# Reading a Mixed Helical Surface: An Antibody Fv Against FAM136A

Helical surfaces pose an awkward problem for a binder. Acids, lysines and glutamines stand beside leucines, isoleucines and phenylalanines, so a side chain that suits one spot may be a poor neighbor a single helical turn away. A binder has to match charge where the surface is charged, offer hydrogen bonds where it is polar, and bury nonpolar groups where it is greasy.

The target here was FAM136A from Trebouxiophyceae, a class of green algae; the sequence used may be one domain of the protein. The binder was an antibody Fv, a paired VH and VL. Every structure and every outcome below was computed, not measured, and whether any of these designs binds in reality is unknown.

Target, FAM136A: MTSEQRAEGVKQAMKEFVDEVDRNYLRPLQKEAFLGSAQCCDTAATQEDLQSCCDRCQAPTTAAQNFVNQVLQDFSARLQRCTIRCQDQAQEILPPQPSQQQIAQAQSSLSSCFADCAEEYERQVPKLRQQTLQQLRQSRQSAGY

Starting binder, the first parent sequence: VH: DVQLKQSGPGLVQPSQSLSITCTVSGFDLADYDIHWVRQSPGKGLEWLGVIDWLGFTDYNAAFISRLTISKDNSKSQVFFKMNSLQANDTGIYYCGRLSFGVPKSYWGQGTSVTVSS VL: DIQMTQTTSSLSASLGDRVTISCRASQDIGIRVNWYQQKPDGTVKLLIYYAVFLASGVPSRFSGSGSGTDYSLTISNLEQEDIATYFCQQYYSLPYTFGGGTKLEIK

Predicted structure:
């Protein structure tokens, strides 16, 4: 398997995770925020009261979105650090004018190392998913409205 | 197979906005980062910014106040908008799948932009 | 920002020649260097990545070398299709930066 084929596995797993979080948690929260904001339009006395009411209705959704974004950014950063370590290892074995054998060895080592990063991080996605969904459920229950 | 096709050339008046659409084919936009680079007579090639596969953006600090990159994965399109153009913004603007440290890199055909003085 | 300097802006050579294009970085960039070919029609193609690795589909007459701050692209057995401008580019840190280019003409 090429490193590109293994990289597709982690990307597909993360895409499925993002789609699940959107469908099952973020969209329902956003719907509740919109419905609450519509009610604010009926009940608010002033424009300032309207904005404050809408902000309160949106706050749980904004907090959930920010948390999910932090999870995604942290995952991406960790995967990137893994691939940077692979590059540093390849640099250490390459002289300024490498032979064809040295180039081939470094290229193979780099490709294998990238594939290992992708495989490792793909395996982490199920636990990441479980922890993220658990936190989202707990936040929704504790937030009330 | 992999292609990035850009919207056509533009003539822009000073202080107006530039909009370019980069339409990709041969790969899923949700799996790759898309970079923007321009080529100008005064400053040569300049990296402008990127939208990553997850939709997060990074911008060259020189452009961050007036550049917005966004995308629609379902349409396989990346959108580039730059405000407040001046004469020194004249040049050729490229989108690209520029995967660093890998054996392949794909560039769009470029969009020629002229800002009249 | 890391500056990438290609001191030779234009180069003339004969078919079959061997040419070397130099690129210097303002700091050590850990061989995180790409070389690009831009054809006269504006088409841009990756030639070398990671300073020394040949990109997919690129003829073996292209090679890269260097370390630290000094990097080179070598083209052996020049062919007519090699008429282009050649750019180095660092991807060590943001913002990514390019050399000024070296225009190669066959004469």
């Amino acid at each position: 398997m090429t490193s590109e084929q293994r990289a597709e596995g982690v990307k597909q797993a993360m895409k499925e995770f993002v789609d699940e979080v959107d469908r099952n948690y973020l969209r329902p929260l956003q719907k509740e925020a919109f419905l609450g904001s519509a009610q604010c339009c009926d009940t608010a006395a002033t424009q300032e009261d309207l904005q404050s009411c809408c902000d309160r209705c949106q706050a749980p959704t904004t907090a959930a979105q920010n948390f999910v974004n932090q999870v995604l950014q942290d995952f991406s950063a960790r995967l990137q650090r893994c691939t940077i370590r692979c590059q540093d290892q390849a640099q250490e074995i390459l002289p300024p004018q490498p032979s064809q054998q040295q180039i081939a060895q470094a290229q193979s080592s780099l490709s294998s190392c990238f594939a290992d990063c992708a495989e490792e991080y793909e395996r982490q996605v199920p636990k990441l998913r479980q922890q993220t969904l658990q936190q989202l459920r707990q936040s929704r229950q504790s937030a009330g409205y | 197979d992999v292609q990035l096709k850009q919207s056509g050339p533009g003539l822009v008046q000073p202080s107006q906005s530039l909009s370019i659409t980069c339409t990709v084919s041969g790969f899923d936009l949700a799996d790759y980062d898309i970079h923007w680079v321009r080529q100008s007579p005064g400053k040569g090639l300049e990296w402008l910014g990127v939208i990553d596969w997850l939709g997060f953006t990074d911008y060259n600090a020189a452009f961050i106040s007036r550049l917005t990159i966004s995308k629609d994965n379902s349409k396989s399109q990346v959108f580039f908008k730059m405000n407040s153009l001046q004469a020194n913004d004249t040049g050729i603007y490229y989108c690209g799948r520029l995967s660093f440290g890998v054996p392949k890199s794909y560039w769009g055909q470029g969009t020629s932009v002229t800002v009249s003085s | 920002d890391i500056q990438m300097t290609q001191t030779t802006s234009s180069l003339s050579a004969s078919l079959g020649d061997r040419v070397t294009i130099s690129c210097r970085a303002s700091q050590d960039i850990g061989i995180r260097v790409n070389w690009y070919q831009q054809k006269p029609d504006g088409t841009v193609k990756l030639l070398i990545y990671y300073a020394v690795f040949l990109a997919s589909g690129v003829p073996s007459r292209f090679s890269g070398s260097g370390s630290g701050t000094d990097y080179s692209l070598t083209i052996s057995n020049l062919e007519q299709e090699d008429i282009a401008t050649y750019f180095c580019q660092q991807y060590y840190s943001l913002p990514y930066t390019f050399g000024g280019g070296t225009k190669l003409e066959i004469k």

Binder residues carry the prefix H: or L: and are numbered sequentially along each chain, not by an antibody scheme; residues without a prefix belong to the target. In the starting model, the heavy chain covered K11, M14 and K15 and reached N69, L72 and Q73. The light chain covered Q87, D88, Q91 and L94, then I103, A106 and Q107.

## 1. L:G30A and L:L54A

The first round paired two substitutions at the edge of the light-chain contact. L:G30, in CDR-L1, made only slight contact with Q91, and L:L54, in CDR-L2, only slight contact with Q107. With L:G30A and L:L54A together, binding was predicted to come out far weaker than for the parent sequence, which was kept. The model settled on no reliable placement for the variant, so there were no new contacts to read. The old contacts, being so slight, do not explain the size of the drop, and the pair leaves the responsible change open.

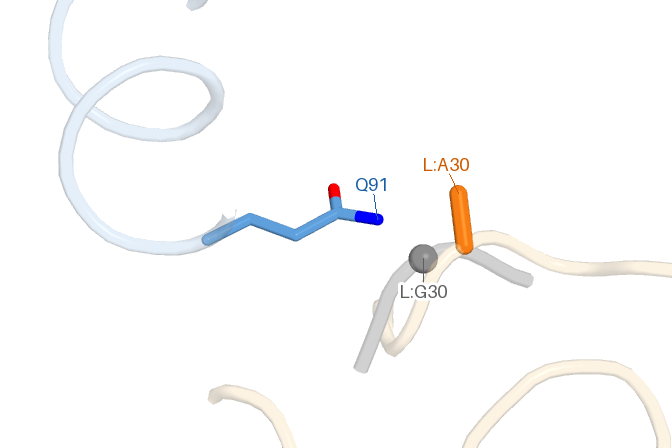
Close-up of L:G30A near target residue Q91, with the old side chain in gray, the new one in orange and the target's residue in blue. Throughout, dashed lines are the polar contacts of just the one model drawn; some don't hold up in repeat predictions, and the text doesn't count them.

## 2. L:I31L

L:I31 sat in CDR-L1, its side chain lying against Q91 and L94. The substitution exchanged it for leucine, an isomer of the same size and greasiness. For variant L:I31L, predicted target affinity was higher than for the parent sequence, and L:L31 was carried forward. The new side chain touched the same two residues, so the contacts do not explain the gain; perhaps leucine's different branching fitted slightly better.

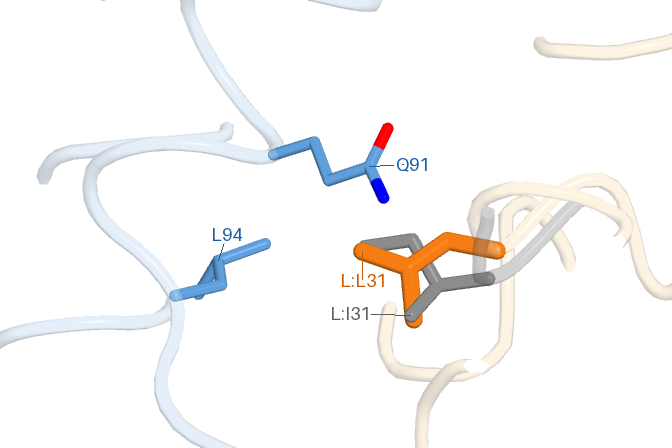
Close-up of L:I31L beside target residues Q91 and L94.

## 3. L:Y50F and L:F53Y

This round moved a hydroxyl group in each direction within CDR-L2. L:Y50 hydrogen-bonded through its side chain to the backbone of Q87 and lay against Q87 and L94. L:F53 rested on I103, A106 and Q107. The L:Y50F, L:F53Y variant of the binder was predicted to lose a great deal of affinity, and the parent sequence stood. No trustworthy pose emerged. Phenylalanine cannot make the hydrogen bond that L:Y50 made, which may have contributed, but the added hydroxyl at L:53 could equally be to blame.

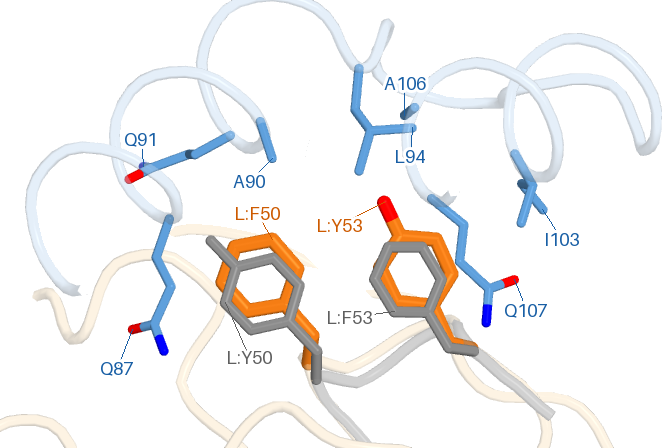
Close-up of L:Y50F and L:F53Y among target residues Q87, A90, Q91, L94, I103, A106 and Q107.

## 4. H:D31N and H:D58S

Both substitutions removed a negative charge from the heavy chain. H:D31, in CDR-H1, held K11 through a backbone hydrogen bond and side-chain contact and formed a salt bridge with K15; in the starting model it also lay near E8, a like charge. H:D58, in CDR-H2, had no steady target contact. With H:D31N and H:D58S, binding was predicted to come out far stronger than for the parent sequence, and both were carried forward.

H:N31 kept its hold on K11 but not the salt bridge, and H:S58 still touched nothing steadily. Elsewhere, H:Y32 gained a hydrogen bond to E8, H:L54 met L72 and H:V102 met F114, while some light-chain contacts with Q87 and L94 faded. Relief of repulsion near E8 is a plausible reason, though the two changes were never separated.

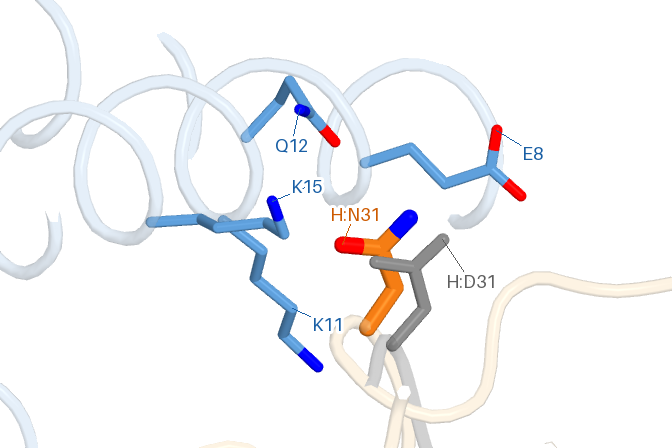
Close-up of H:D31N near target residues E8, K11, Q12 and K15.

## 5. H:V102K and L:F53Y

H:V102, in CDR-H3, lay against the aromatic ring of F114. L:F53 again covered I103, A106 and Q107. One substitution brought a positive charge to the first site, the other a hydroxyl to the second. For the variant H:V102K with L:F53Y, predicted target affinity was far lower than for the parent sequence, which remained in place. The model gave no dependable pose. Setting a charged lysine against nonpolar F114 may have been costly, but the pairing prevents a firm assignment.

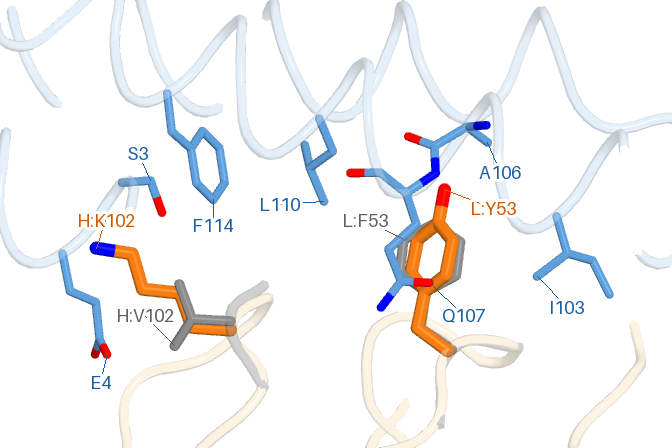
Close-up of H:V102K and L:F53Y, with the variant laid onto the earlier design's pose, near target residues S3, E4, I103, A106, Q107, L110 and F114.

## 6. L:Y49L and L:F53I

L:Y49, a framework residue, hydrogen-bonded to Q107, next to the patch where L:F53 met I103, A106 and Q107. Both aromatic side chains were exchanged for aliphatic ones. The L:Y49L, L:F53I variant of the binder was predicted to lose affinity, and neither substitution was kept.

L:L49 made no steady contact, and L:I53 retained only Q107. L:L31 and L:Y50 gained contact with L94, and L:Y50 with L110, but H:Y32 lost its hydrogen bond to E8 and H:V102 its contact with F114. Leucine's side chain cannot hydrogen-bond and isoleucine is smaller than phenylalanine, so either change may have contributed.

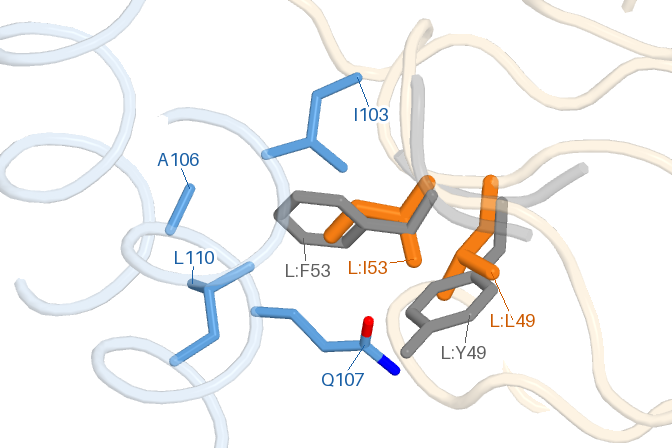
Close-up of L:Y49L and L:F53I near target residues I103, A106, Q107 and L110.

## 7. L:L31G

In the current parent sequence, L:L31 lay against Q91. Glycine took away the whole side chain, in a round with no other change. With L:L31G, binding was predicted to come out far weaker than for the parent sequence, which was retained. L:G31 had no steady target contact; neighboring L:R32 gained a hydrogen bond to Q87 but no longer lay against it. The likely reason is the simple loss of nonpolar surface at this position.

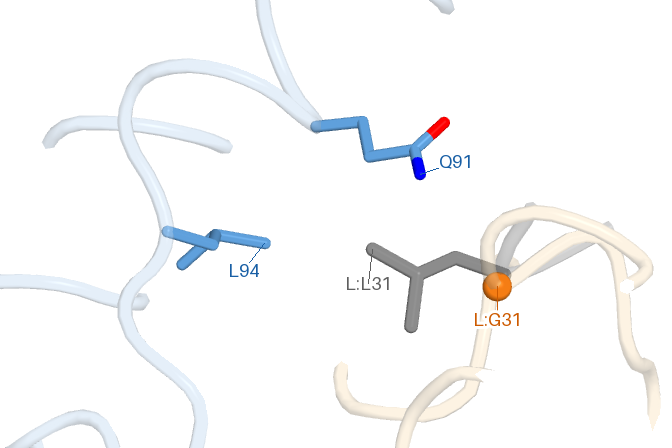
Close-up of L:L31G near target residues Q91 and L94.

## 8. H:N31T

H:N31 contacted K11 with its side chain and hydrogen-bonded to it through its backbone. Threonine replaced the amide with a smaller, branched side chain, still uncharged. For variant H:N31T, predicted target affinity was higher than for the parent sequence, and H:T31 was carried forward. The backbone hydrogen bond and the K11 contact persisted, and the side chain now also touched E8. That extra contact, made without a charge, may account for the gain.

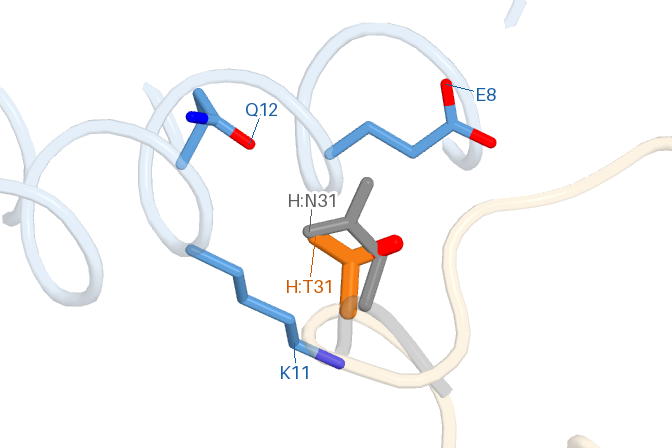
Close-up of H:N31T near target residues E8, K11 and Q12.

## 9. H:F56I and L:G30D

H:F56, in CDR-H2, covered N69, L72 and Q73. L:G30 lay at the margin of Q91. The round trimmed the aromatic ring to isoleucine and placed an acid at L:30. The H:F56I, L:G30D variant of the binder was predicted to lose affinity heavily, and the parent sequence was unchanged.

H:I56 kept L72 and Q73 but not N69. L:D30 hydrogen-bonded to Q91, yet sat near D88, a like charge. H:L54 gained M14 and L:R32 a hydrogen bond to Q87, whereas contacts of H:T31 and H:Y32 with E8, and the salt bridge from H:R97 to E4, were lost. Repulsion from D88 and the smaller side chain at H:56 are both reasonable suspects.

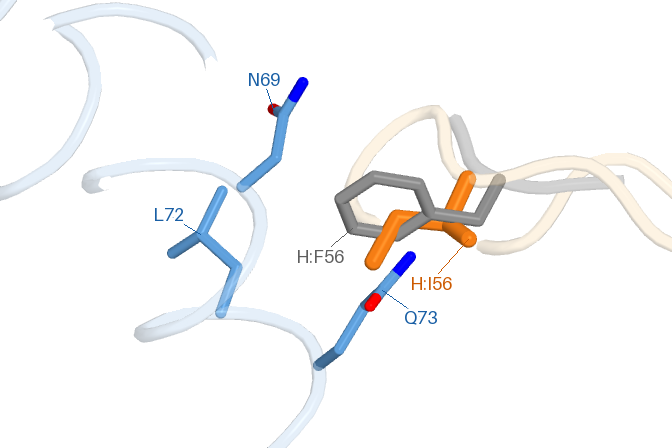
Close-up of H:F56I near target residues N69, L72 and Q73.

## 10. H:T31Y and L:G30T

H:T31 touched E8 and K11 and kept its backbone hydrogen bond to K11; L:G30 made its usual slight contact with Q91. Both positions received larger side chains. With H:T31Y and L:G30T, binding was predicted to come out weaker than for the parent sequence, so H:T31 and L:G30 stayed.

Locally the contacts increased: H:Y31 added contact and a hydrogen bond to Q12, and L:T30 rested on Q91. In exchange, H:Y32 lost E8, H:R97 lost its salt bridge with E4, and L:R32 no longer lay against Q87. The added bulk may have disturbed these neighbors, but which substitution did so is unresolved.

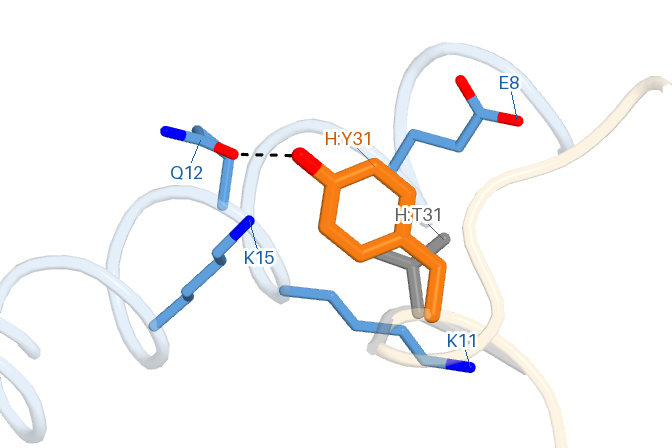
Close-up of H:T31Y near target residues E8, K11, Q12 and K15.

## 11. H:D28E

H:D28, in CDR-H1, formed a salt bridge with K15. Glutamate kept the charge and lengthened the side chain. For variant H:D28E, predicted target affinity was similar to that of the parent sequence, and H:D28 was retained. H:E28 showed no steady target contact. Losing the modelled salt bridge at so little predicted cost suggests that it contributed little.

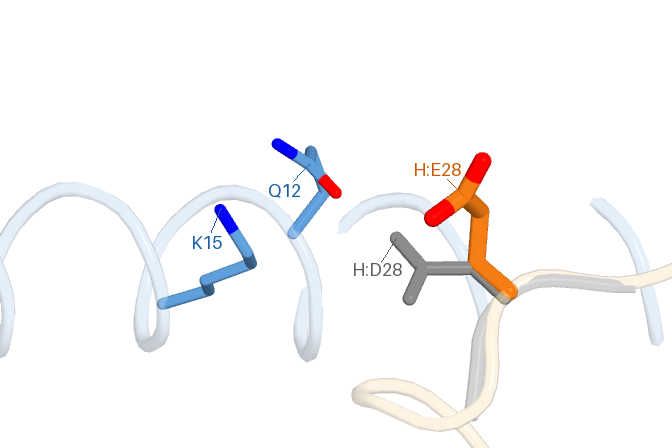
Close-up of H:D28E near target residues Q12 and K15.

## 12. L:V52S and L:L54F

L:V52, in CDR-L2, lay against I103, and L:L54 only grazed Q107. The first became small and polar, the second aromatic. The L:V52S, L:L54F variant of the binder was predicted to lose affinity, and neither substitution was adopted. L:S52 still touched I103, L:F54 formed a backbone hydrogen bond to Q107, and L:F53 gained L94, while L:Y91 lost its hydrogen bond to Q87. Polar serine may suit nonpolar I103 less well than valine, but the paired change leaves this unproven.

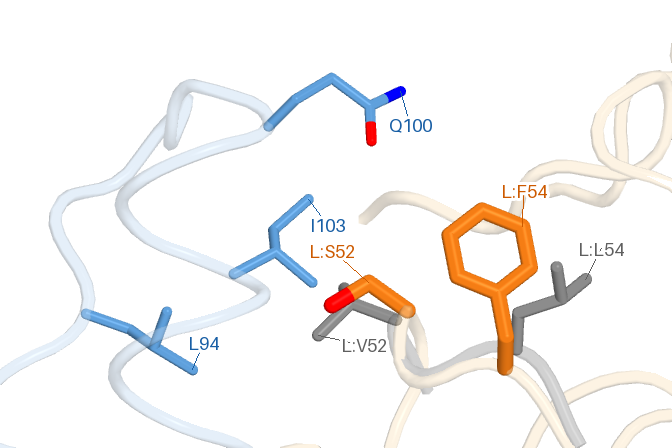
Close-up of L:V52S and L:L54F near target residues L94, Q100 and I103.

## 13. H:L54D

H:L54, in CDR-H2, rested on L72. Aspartate put a negative charge in place of that nonpolar side chain, with nothing else altered. With H:L54D, binding was predicted to come out far weaker than for the parent sequence, which was kept. No reliable pose was obtained. The probable reason is that a charged group is poorly matched to L72.

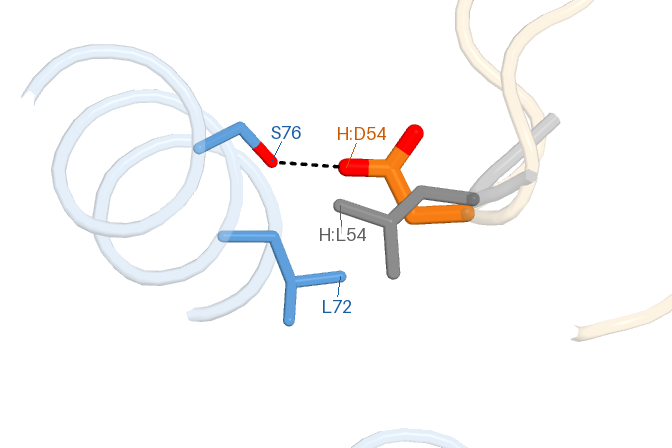
Close-up of H:L54D near target residues L72 and S76.

## 14. L:R32T

L:R32, in CDR-L1, lay against Q87, hydrogen-bonded to Q91 and formed a salt bridge with D88. Threonine was much shorter and uncharged. For variant L:R32T, predicted target affinity was lower than for the parent sequence, and L:R32 stayed. L:T32 only brushed Q87; H:T31 lost its contact with E8, and L:Y50 its contacts with A90 and the backbone of Q91. Loss of the positive charge opposite D88 is the likely reason.

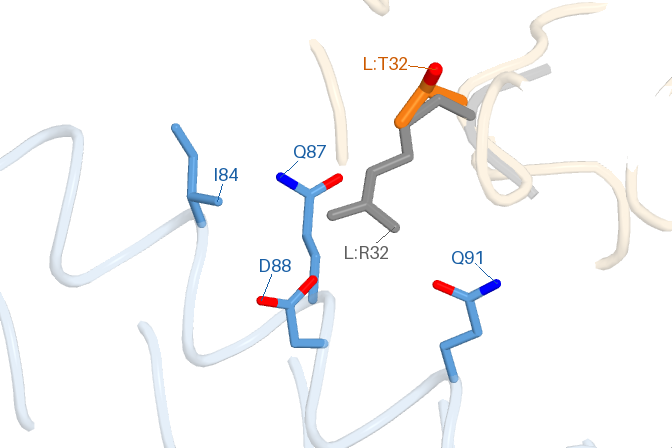
Close-up of L:R32T near target residues I84, Q87, D88 and Q91.

## The resulting design

The overall best was the parent sequence left after the last round. It differed from the starting binder by H:D31T, H:D58S and L:I31L, and its predicted affinity was far higher.

Final binder: VH: DVQLKQSGPGLVQPSQSLSITCTVSGFDLATYDIHWVRQSPGKGLEWLGVIDWLGFTSYNAAFISRLTISKDNSKSQVFFKMNSLQANDTGIYYCGRLSFGVPKSYWGQGTSVTVSS VL: DIQMTQTTSSLSASLGDRVTISCRASQDIGLRVNWYQQKPDGTVKLLIYYAVFLASGVPSRFSGSGSGTDYSLTISNLEQEDIATYFCQQYYSLPYTFGGGTKLEIK

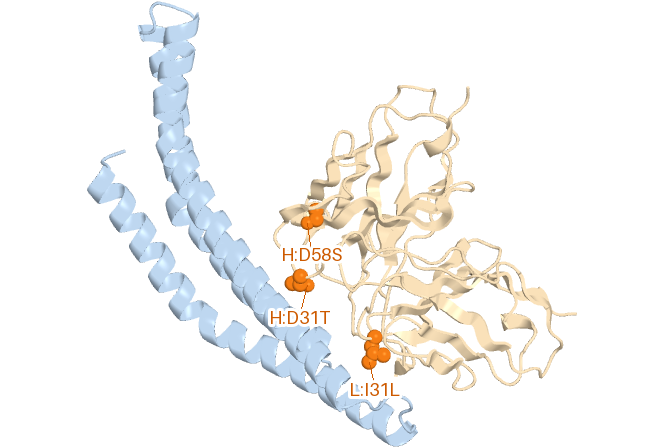
The whole final complex, with the target in pale blue, the binder in pale orange and the side chains that differ from the start shown as orange spheres.

## What this target wants from a binder

On the heavy chain, the predictions favored a small, uncharged side chain at H:31, between E8 and K11: threonine was preferred to asparagine in a direct comparison, while the cases against aspartate and tyrosine came from paired changes. H:54 called for a nonpolar residue against L72, and an acid there should be avoided. Phenylalanine at H:56 and valine at H:102 were the favored choices near L72 and F114, though their replacements were tried only in pairs. At H:28, aspartate and glutamate were predicted to serve about equally.

On the light chain, the clearest needs were leucine at L:31, against Q91, and arginine at L:32, facing D88; glycine at the first and threonine at the second each cost predicted affinity on their own. Tyrosines at L:49 and L:50, which hydrogen-bonded to Q107 and the Q87 backbone, phenylalanine at L:53 over I103 and A106, and valine at L:52 were also favored, with less certainty, because every test there was paired. L:G30 and L:L54 were best left alone, for the same uncertain reason. Overall, the predictions favored nonpolar side chains over the greasy patches, a positive charge facing D88, and no added acid near E8 or D88.